The binder, a nanobody, covered a face of a GyrI-like domain-containing protein from Bacillales, where a stretch of β-sheet meets a helix and neighbouring loops. All structures were predicted and all binding outcomes inferred from them; nothing was measured.

Target sequence: MHRRLSDIPSVVSPEILLGLSYHAKLGGKGFTHYAAVKVANINKIPDHMVSLSVPKLTYAQTEHNKGQSVKHSYDNLYEWIRNEGYQENNVDGLTHFEQYPMKQDPYDTDPEFTILVPVTK

Starting nanobody: QVQLQESGGGLVQAGGSLTLSCAVSGLTFSNYAMGWFRQAPGKEREFVAAIVLLFGTTYYTDSVKGRFTISRDNAKNTVFLQMNSLKPEDTAVYYCAAARYPALGVVSKEEDFDYWGQGTQVTVSS

Co-folded model of the target and the binder:
Amino acid sequence: MHRRLSDIPSVVSPEILLGLSYHAKLGGKGFTHYAAVKVANINKIPDHMVSLSVPKLTYAQTEHNKGQSVKHSYDNLYEWIRNEGYQENNVDGLTHFEQYPMKQDPYDTDPEFTILVPVTK
Amino acid sequence: QVQLQESGGGLVQAGGSLTLSCAVSGLTFSNYAMGWFRQAPGKEREFVAAIVLLFGTTYYTDSVKGRFTISRDNAKNTVFLQMNSLKPEDTAVYYCAAARYPALGVVSKEEDFDYWGQGTQVTVSS
């Protein structure tokens, strides 16, 4: 994605890399994931890329900071969702996504990112 | 039930190469990352390398970067660690591990991995 960013017209937040995960359930047989950037409109899709439309949703979110366990960040967020009376809202199979600083080294073994899970009450 | 079984360990001279394999069985395709850890005698188990499902991105601890390569063959449910230019300090029991949460980023902490193999000994002679 970093290499191709300049090929994408109408990028809204070029400082944010999205990782979208579809059908990613614990104990499941697999999932689909995409690296993406947010665009204002779909004018022209660059070669070997696709567009995805995500409906307006409500999210539970948490910040994963450097030094923290990724497993604990996910466990805590899903526990919070359950404890607050929310349910996961997996529209079109979207289970969650992450937001990464575009400037963060993609090979960093201790990254920071935001976790977002679509929810409903 | 998830099972991880390492193979390919052994005795090798310094400067030599080995390929470790990790066969994965059970309900494993919810795993978003596979990794290798190692434990030298009298030391804590340490991170070596990981491969994540998102982009197939690979991560390495500094001491092995450029010498070790992690890869996977999804058709065979197998993860590999190609170890080149081996040094005596690479001597350890090597463990394959799996993290099953659907995180898209790298995991490198021991506590992030839910499933562990039994380990395979790698001994690098001077």
């Amino acid at each position: 994605m970093h290499r191709r960013l300049s090929d994408i017209p109408s990028v809204v937040s070029p400082e944010i890399l999205l990782g979208l995960s579809y059908h990613a359930k614990l104990g499941g047989k697999g999932f689909t994931h995409y690296a993406a950037v947010k665009v204002a409109n779909i004018n022209k899709i660059p070669d070997h890329m696709v567009s995805l439309s995500v409906p307006k949703l409500t999210y539970a979110q948490t910040e994963h900071n450097k030094g923290q366990s990724v497993k604990h960040s996910y466990d805590n967020l899903y526990e919070w969702i359950r404890n607050e009376g929310y349910q996961e809202n997996n529209v079109d199979g979207l289970t969650h996504f992450e937001q990464y600083p575009m400037k963060q080294d993609p090979y960093d073994t201790d990254p920071e990112f935001t976790i977002l899970v679509p929810v409903t009450k | 039930q998830v099972q991880l079984q390492e193979s390919g360990g052994g005795l090798v001279q310094a400067g030599g190469s080995l390929t470790l394999s990790c066969a994965v069985s059970g309900l494993t395709f919810s795993n978003y990352a596979m990794g290798w850890f190692r434990q030298a005698p009298g030391k804590e188990r340490e991170f070596v390398a990981a491969i994540v499902l998102l982009f197939g991105t690979t991560y390495y601890t500094d001491s092995v970067k450029g010498r070790f390569t992690i890869s996977r063959d999804n058709a065979k449910n197998t993860v590999f660690l190609q170890m080149n230019s081996l040094k005596p300090e690479d001597t350890a029991v090597y463990y394959c591990a799996a993290a099953r949460y659907p995180a898209l980023g790298v995991v490198s902490k021991e506590e992030d991995f839910d499933y562990w193999g039994q380990g395979t000994q790698v001994t690098v002679s001077s």

Residues are numbered sequentially along each chain, not by an antibody scheme. Every change was made in the binder.

## Variant 1

The S30A and L104G variant was predicted to bind more weakly than the starting design and was dropped. In CDR1, S30 had only grazed the target, whereas L104 in CDR3 had rested on target G19 and made a backbone hydrogen bond to target E98. The variant could not be placed reliably, perhaps because glycine removed that packing and loosened the loop.

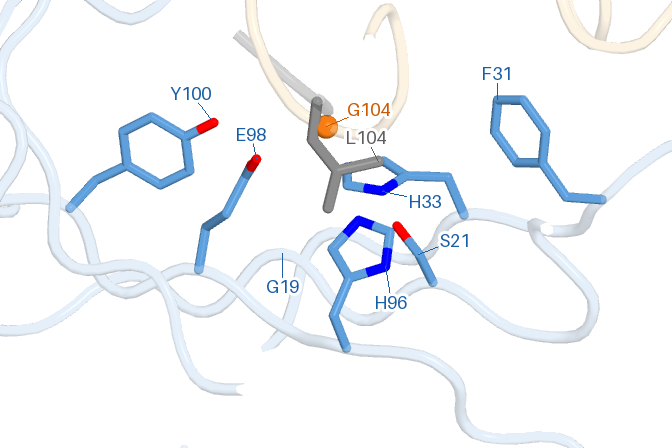
L104G near target G19, E98 and Y100, with the old side chain gray, the new one orange and target residues blue. Here and below, any dashes link polar atoms that lie close in one sampled model; some don't hold up in repeat predictions, and the text doesn't count them.

## Variant 2

Introduced into the starting design, N31F and E111K produced a predicted loss in binding. Binder N31 had brushed target F31, and E111 in CDR3 had leaned on target S69. No dependable pose emerged, so neither the larger ring nor the charge reversal could be singled out.

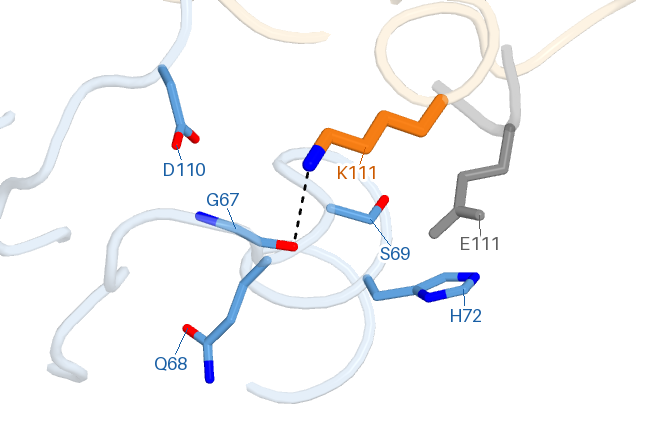
E111K near target Q68, S69 and D110.

## Variant 3

With Y59D, Y101R and L104R, the binder was expected to bind worse. Y59 in CDR2 had lain against target Y107 and T109, Y101 in CDR3 against target Y74, and L104 against target G19. The pose became uncertain; putting charges at these packing positions was a plausible cause.

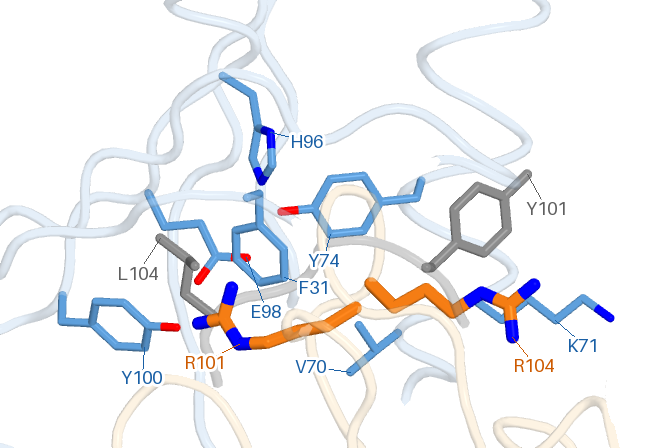
L104R and Y101R, overlaid on the earlier pose, near target Y74, E98 and Y100.

## Variant 4

The L54F, E111D and D112F variant was dropped, with weaker predicted binding. L54 in CDR2 had touched target H33, and E111 target S69. D112 had hydrogen-bonded to target S69 and the backbone of target V70 and K71, which a phenylalanine side chain cannot do. That may explain why no convincing complex formed.

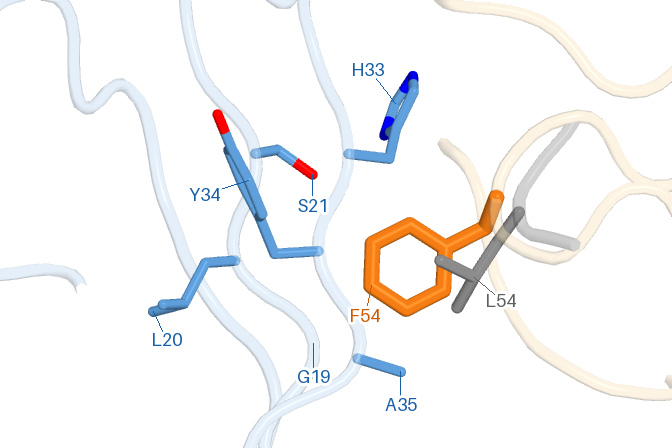
L54F near target H33, Y34 and A35.

## Variant 5

Together, Y101F, A103I and F113V were favorable for predicted binding, giving a new best design so far. A103 had scarcely reached target E98. Isoleucine spread across target G19, L20, S21, H33, H96 and E98, with a backbone hydrogen bond to E98. Binder F101 kept target Y74 and added H96, while V113 only skimmed target K71. Covering the sheet with a larger nonpolar side chain was the likeliest benefit, though it was not isolated.

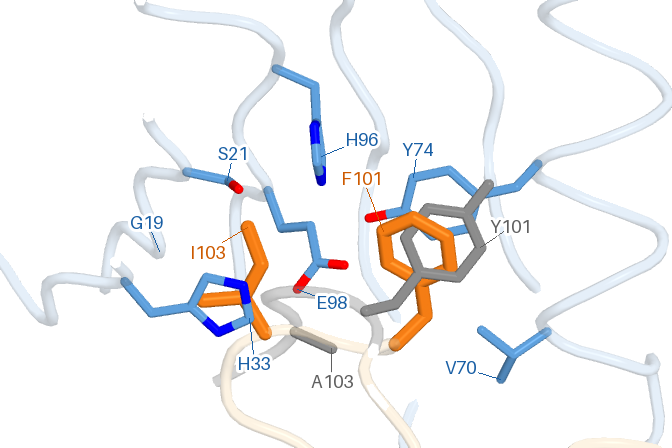
A103I and Y101F, with the old binder overlaid on the new pose, near target G19, H33, Y74 and E98.

## Variant 6

Next to the best design so far, the F55G and F101Y variant was predicted to bind better and was carried forward. Glycine gave up F55's contacts with target M1 and A35, and the restored Y101 still met target Y74 and H96. Binder L53 gained target H33 and L104 a backbone bond to target E98, while G105 lost one to target Y100. Removing the ring at 55 may have let its neighbours settle.

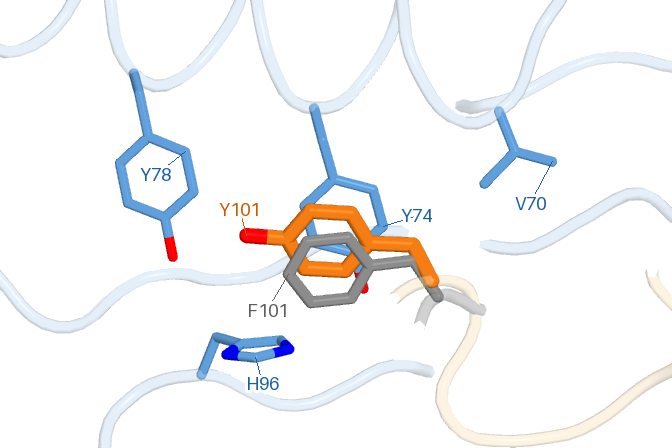
F101Y near target Y74, Y78 and H96.

## Variant 7

The N31P, L104G and S108E variant was expected to show far weaker binding, and it lacked a trustworthy pose. Binder N31 had hydrogen-bonded to the backbone of target F31, and S108 had touched target T109. L104 had covered target L17, G19, A35 and Y100. Proline cannot donate a hydrogen bond and glycine offers no side chain, so either could have contributed.

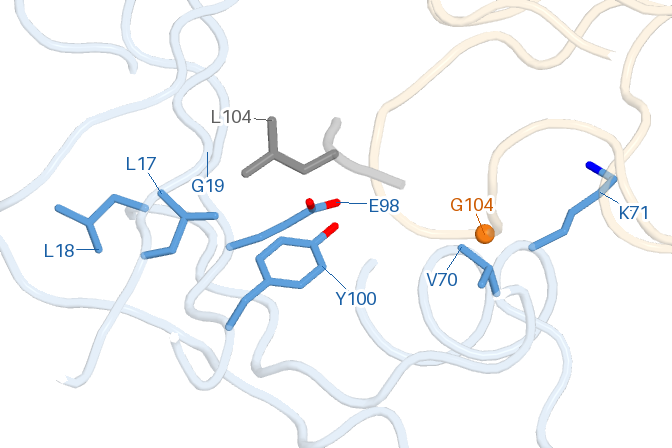
L104G, overlaid on the earlier pose, near target L17, G19 and Y100.

## Variant 8

Introducing L53I, L54D and I103M produced a large predicted loss. M103 kept the isoleucine's contacts and added target F97. However, I53 nearly let go of target H33, D54 left target H33, Y34 and A35, and L104 lost its backbone bond to target E98. The damage probably lay in CDR2, where a carboxylate would suit the leucine's patch poorly.

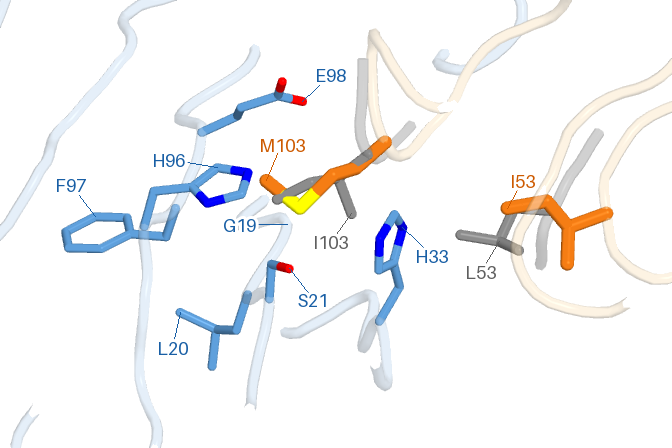
I103M and L53I near target H33, F97 and E98.

## Variant 9

With T57S, I103A and D112N, the binder was predicted to bind far worse and had no well-defined pose. T57 had only grazed target Y107. Alanine withdrew I103's broad cover of the sheet, and asparagine removed the charge with which D112 had met the backbone of target V70 and K71. Either loss could have mattered.

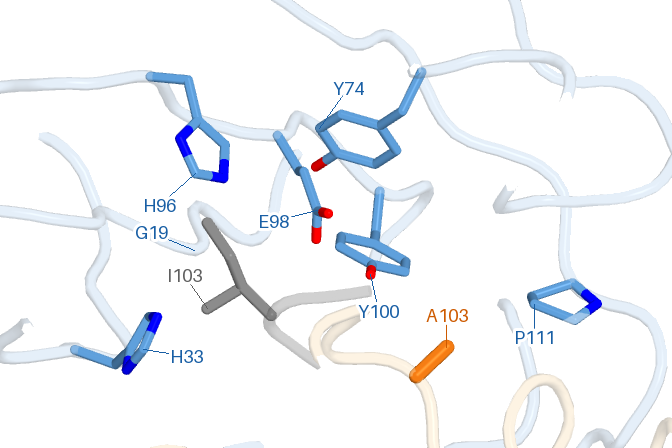
I103A, overlaid on the earlier pose, near target G19, H33 and E98.

## Variant 10

The L53F, K109R and D114W variant was set aside for weaker predicted binding. F53 still touched target H33, and R109 kept the lysine's salt bridge to target D110 while reaching target G67. W114 merely rested against target K71, where aspartate had formed a salt bridge. Binder L54 also slipped off target Y34 and A35. These losses apparently outweighed the added packing.

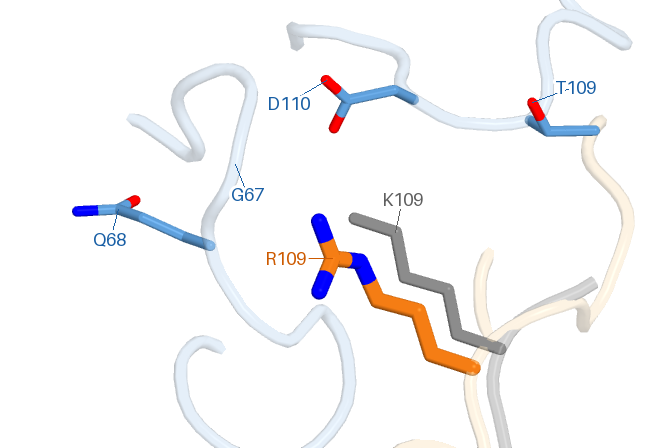
K109R near target G67 and D110.

## Variant 11

Y59W, Y101I and P102V were strongly unfavorable for predicted binding. Y59 had contacted target Y107, Y101 target Y74 and H96, and P102 target V70 and F113. No reliable pose remained to show why, but losing both an aromatic ring and a rigid proline may have unsettled CDR3.

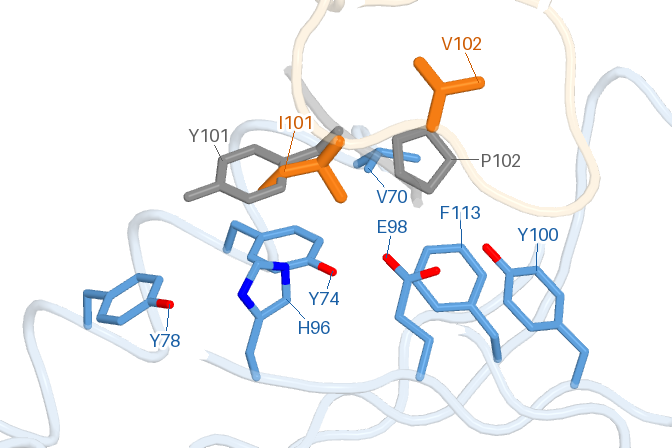
P102V and Y101I, overlaid on the earlier pose, near target V70, Y74 and F113.

## Variant 12

Compared with the best design so far, the T28Q, V52K and V106P variant was predicted to bind better and took its place. Q28 in CDR1 hydrogen-bonded to the backbone of target K29, where threonine had used G30. Neither residue at 52 steadily touched the target. P106 kept the valine's contact with target T109 and added P111, possibly also stiffening CDR3. Binder Y59 gained target D108, while I103 lost target H96.

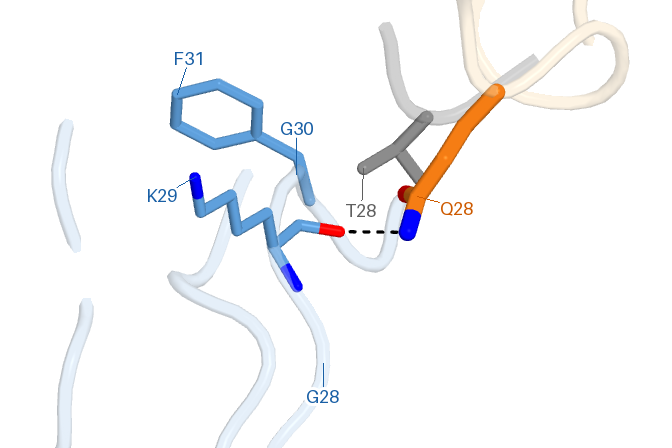
T28Q near target K29 and G30.

## Variant 13

The Y101P, P102L and E111D variant was expected to bind far more weakly. P101 abandoned target Y74 and H96 for F31. L102 retained the proline's partners, target V70 and F113, but the shorter D111 only brushed target S69 and K71. Binder N31 and L53 lost interactions too, suggesting that the disturbance spread beyond CDR3.

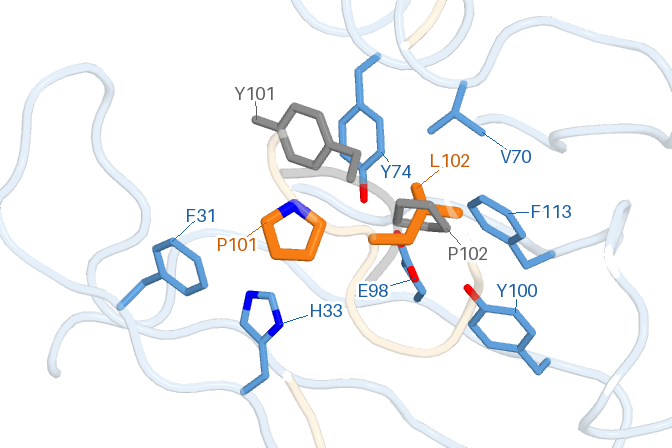
P102L and Y101P near target F31, V70, Y74 and F113.

## Variant 14

Introducing Y101R and I103F produced a large loss in modelled binding. R101 kept target Y74 but not H96. F103 reached target H96 but left G19 and L20, and neighbouring L104 lost its backbone bond to target Y100. A flat ring may have fitted the sheet less well than isoleucine, though the arginine could share the blame.

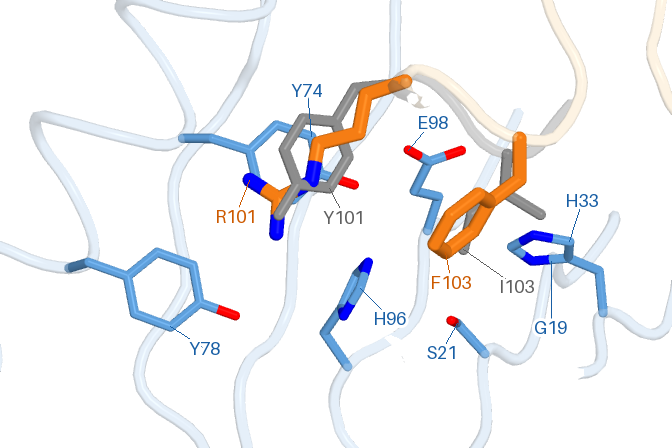
I103F and Y101R near target G19, H33, Y74 and H96.

## Variant 15

With the reversions Q28T and P106V, the binder was predicted to bind far worse. T28 lost the hydrogen bond to target K29, V106 lost target P111, and Y59 left target D108. Because K52 remained, V52K alone did not explain the earlier gain. Q28, P106 or both seemed to be needed.

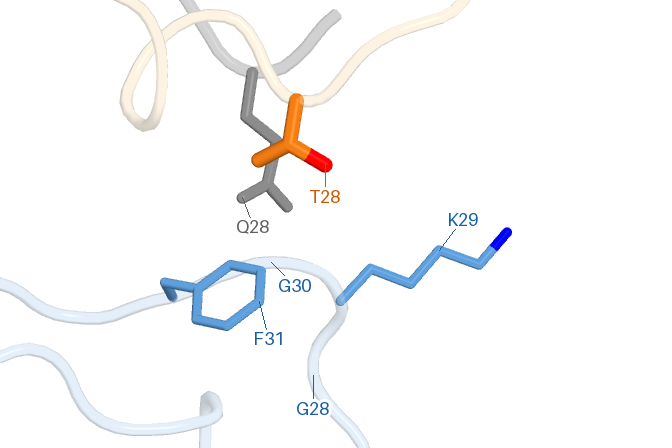
Q28T near target K29 and G30.

## Variant 16

The N31V, L53Y and D114P variant was dropped, with far weaker predicted binding and no credible pose. Valine could not reproduce N31's side-chain hydrogen bonding near target F31, nor proline D114's salt bridge to target K71. Tyrosine also added bulk where L53 had met target H33. Their separate effects were unresolved.

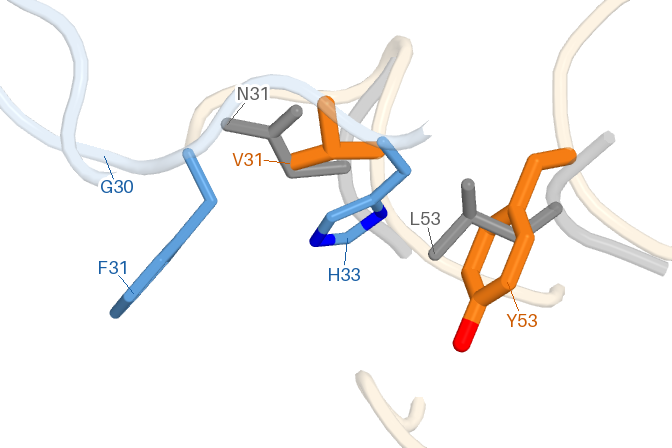
L53Y and N31V, overlaid on the earlier pose, near target F31 and H33.

## Variant 17

A99R, I103V and V113F were strongly unfavorable for predicted binding, and the pose shifted. Unlike alanine, R99 touched target V70, while binder F113 still only skimmed target K71. V103 gave up the isoleucine's contacts and backbone bond, meeting target F113 instead. Y101 gained target D75 and Y78, but these apparently did not compensate.

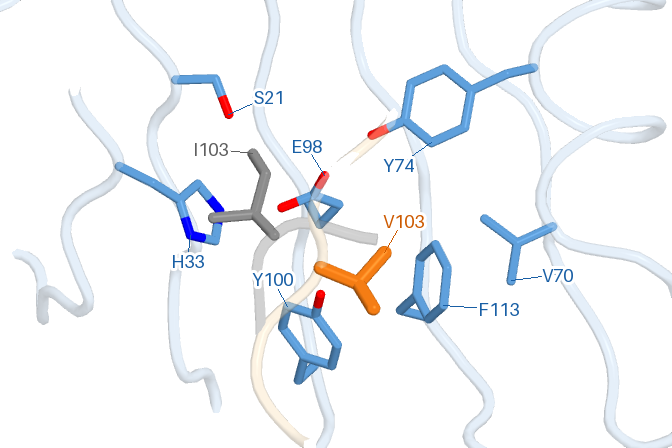
I103V near target H33, E98 and F113.

## Variant 18

Next to the best design so far, the Y101W and P106D variant was predicted to bind far worse, with no secure placement. Tryptophan may have crowded the tyrosine's site at target Y74 and H96. Aspartate replaced the proline's nonpolar contact with target T109 and P111 with a charge in an already acidic neighbourhood.

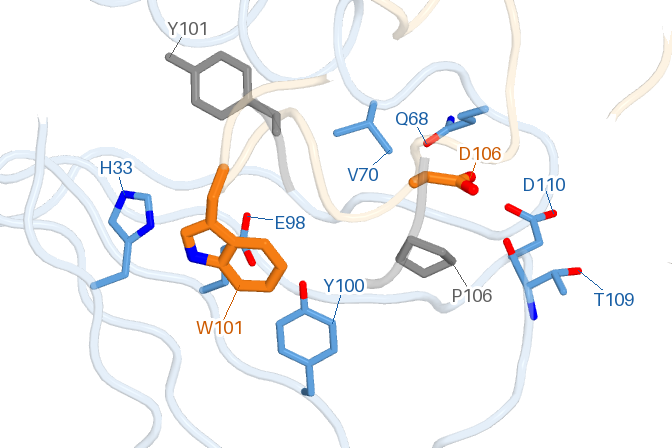
Y101W and P106D, overlaid on the earlier pose, near target E98, T109 and D110.

## What the predictions favor

The overall best was variant 12, carrying T28Q, V52K, F55G, A103I, V106P and F113V. It had a confidently modelled interface and was predicted to bind far better than the starting design.

Final sequence: QVQLQESGGGLVQAGGSLTLSCAVSGLQFSNYAMGWFRQAPGKEREFVAAIKLLGGTTYYTDSVKGRFTISRDNAKNTVFLQMNSLKPEDTAVYYCAAARYPILGPVSKEEDVDYWGQGTQVTVSS

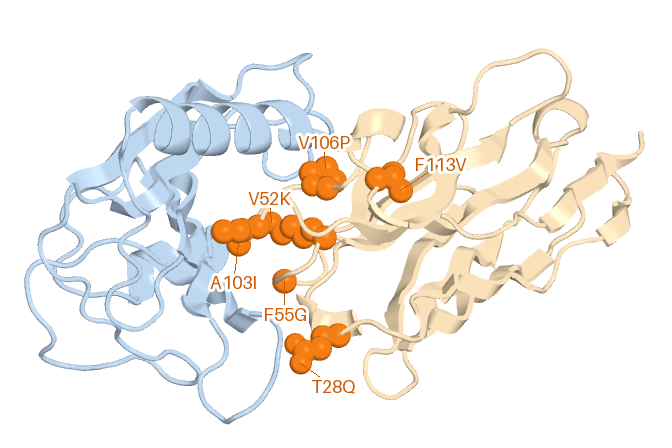
The final complex, with the target pale blue, the binder pale orange and side chains that differ from the start as orange spheres.

Since changes came in groups, preferences at single positions remained inferences. The predictions favored a largely nonpolar CDR3 core: tyrosine or phenylalanine at 101 against target Y74 and H96, prolines at 102 and 106, and isoleucine at 103 and leucine at 104 over the sheet, with backbone bonds to target E98 and Y100. In CDR2, they favored leucines at 53 and 54 around target H33 and tyrosine at 59 against target Y107, while the ring at 55 was dispensable.

Polar side chains suited the rim. Binder Q28 and N31 bonded to the target's backbone, D112 engaged target S69 to K71, and K109 and D114 paired with target D110 and K71. The predictions argued against putting charges at packing positions, shrinking 103 or 104, and trading hydrogen bonds or salt bridges for bulk.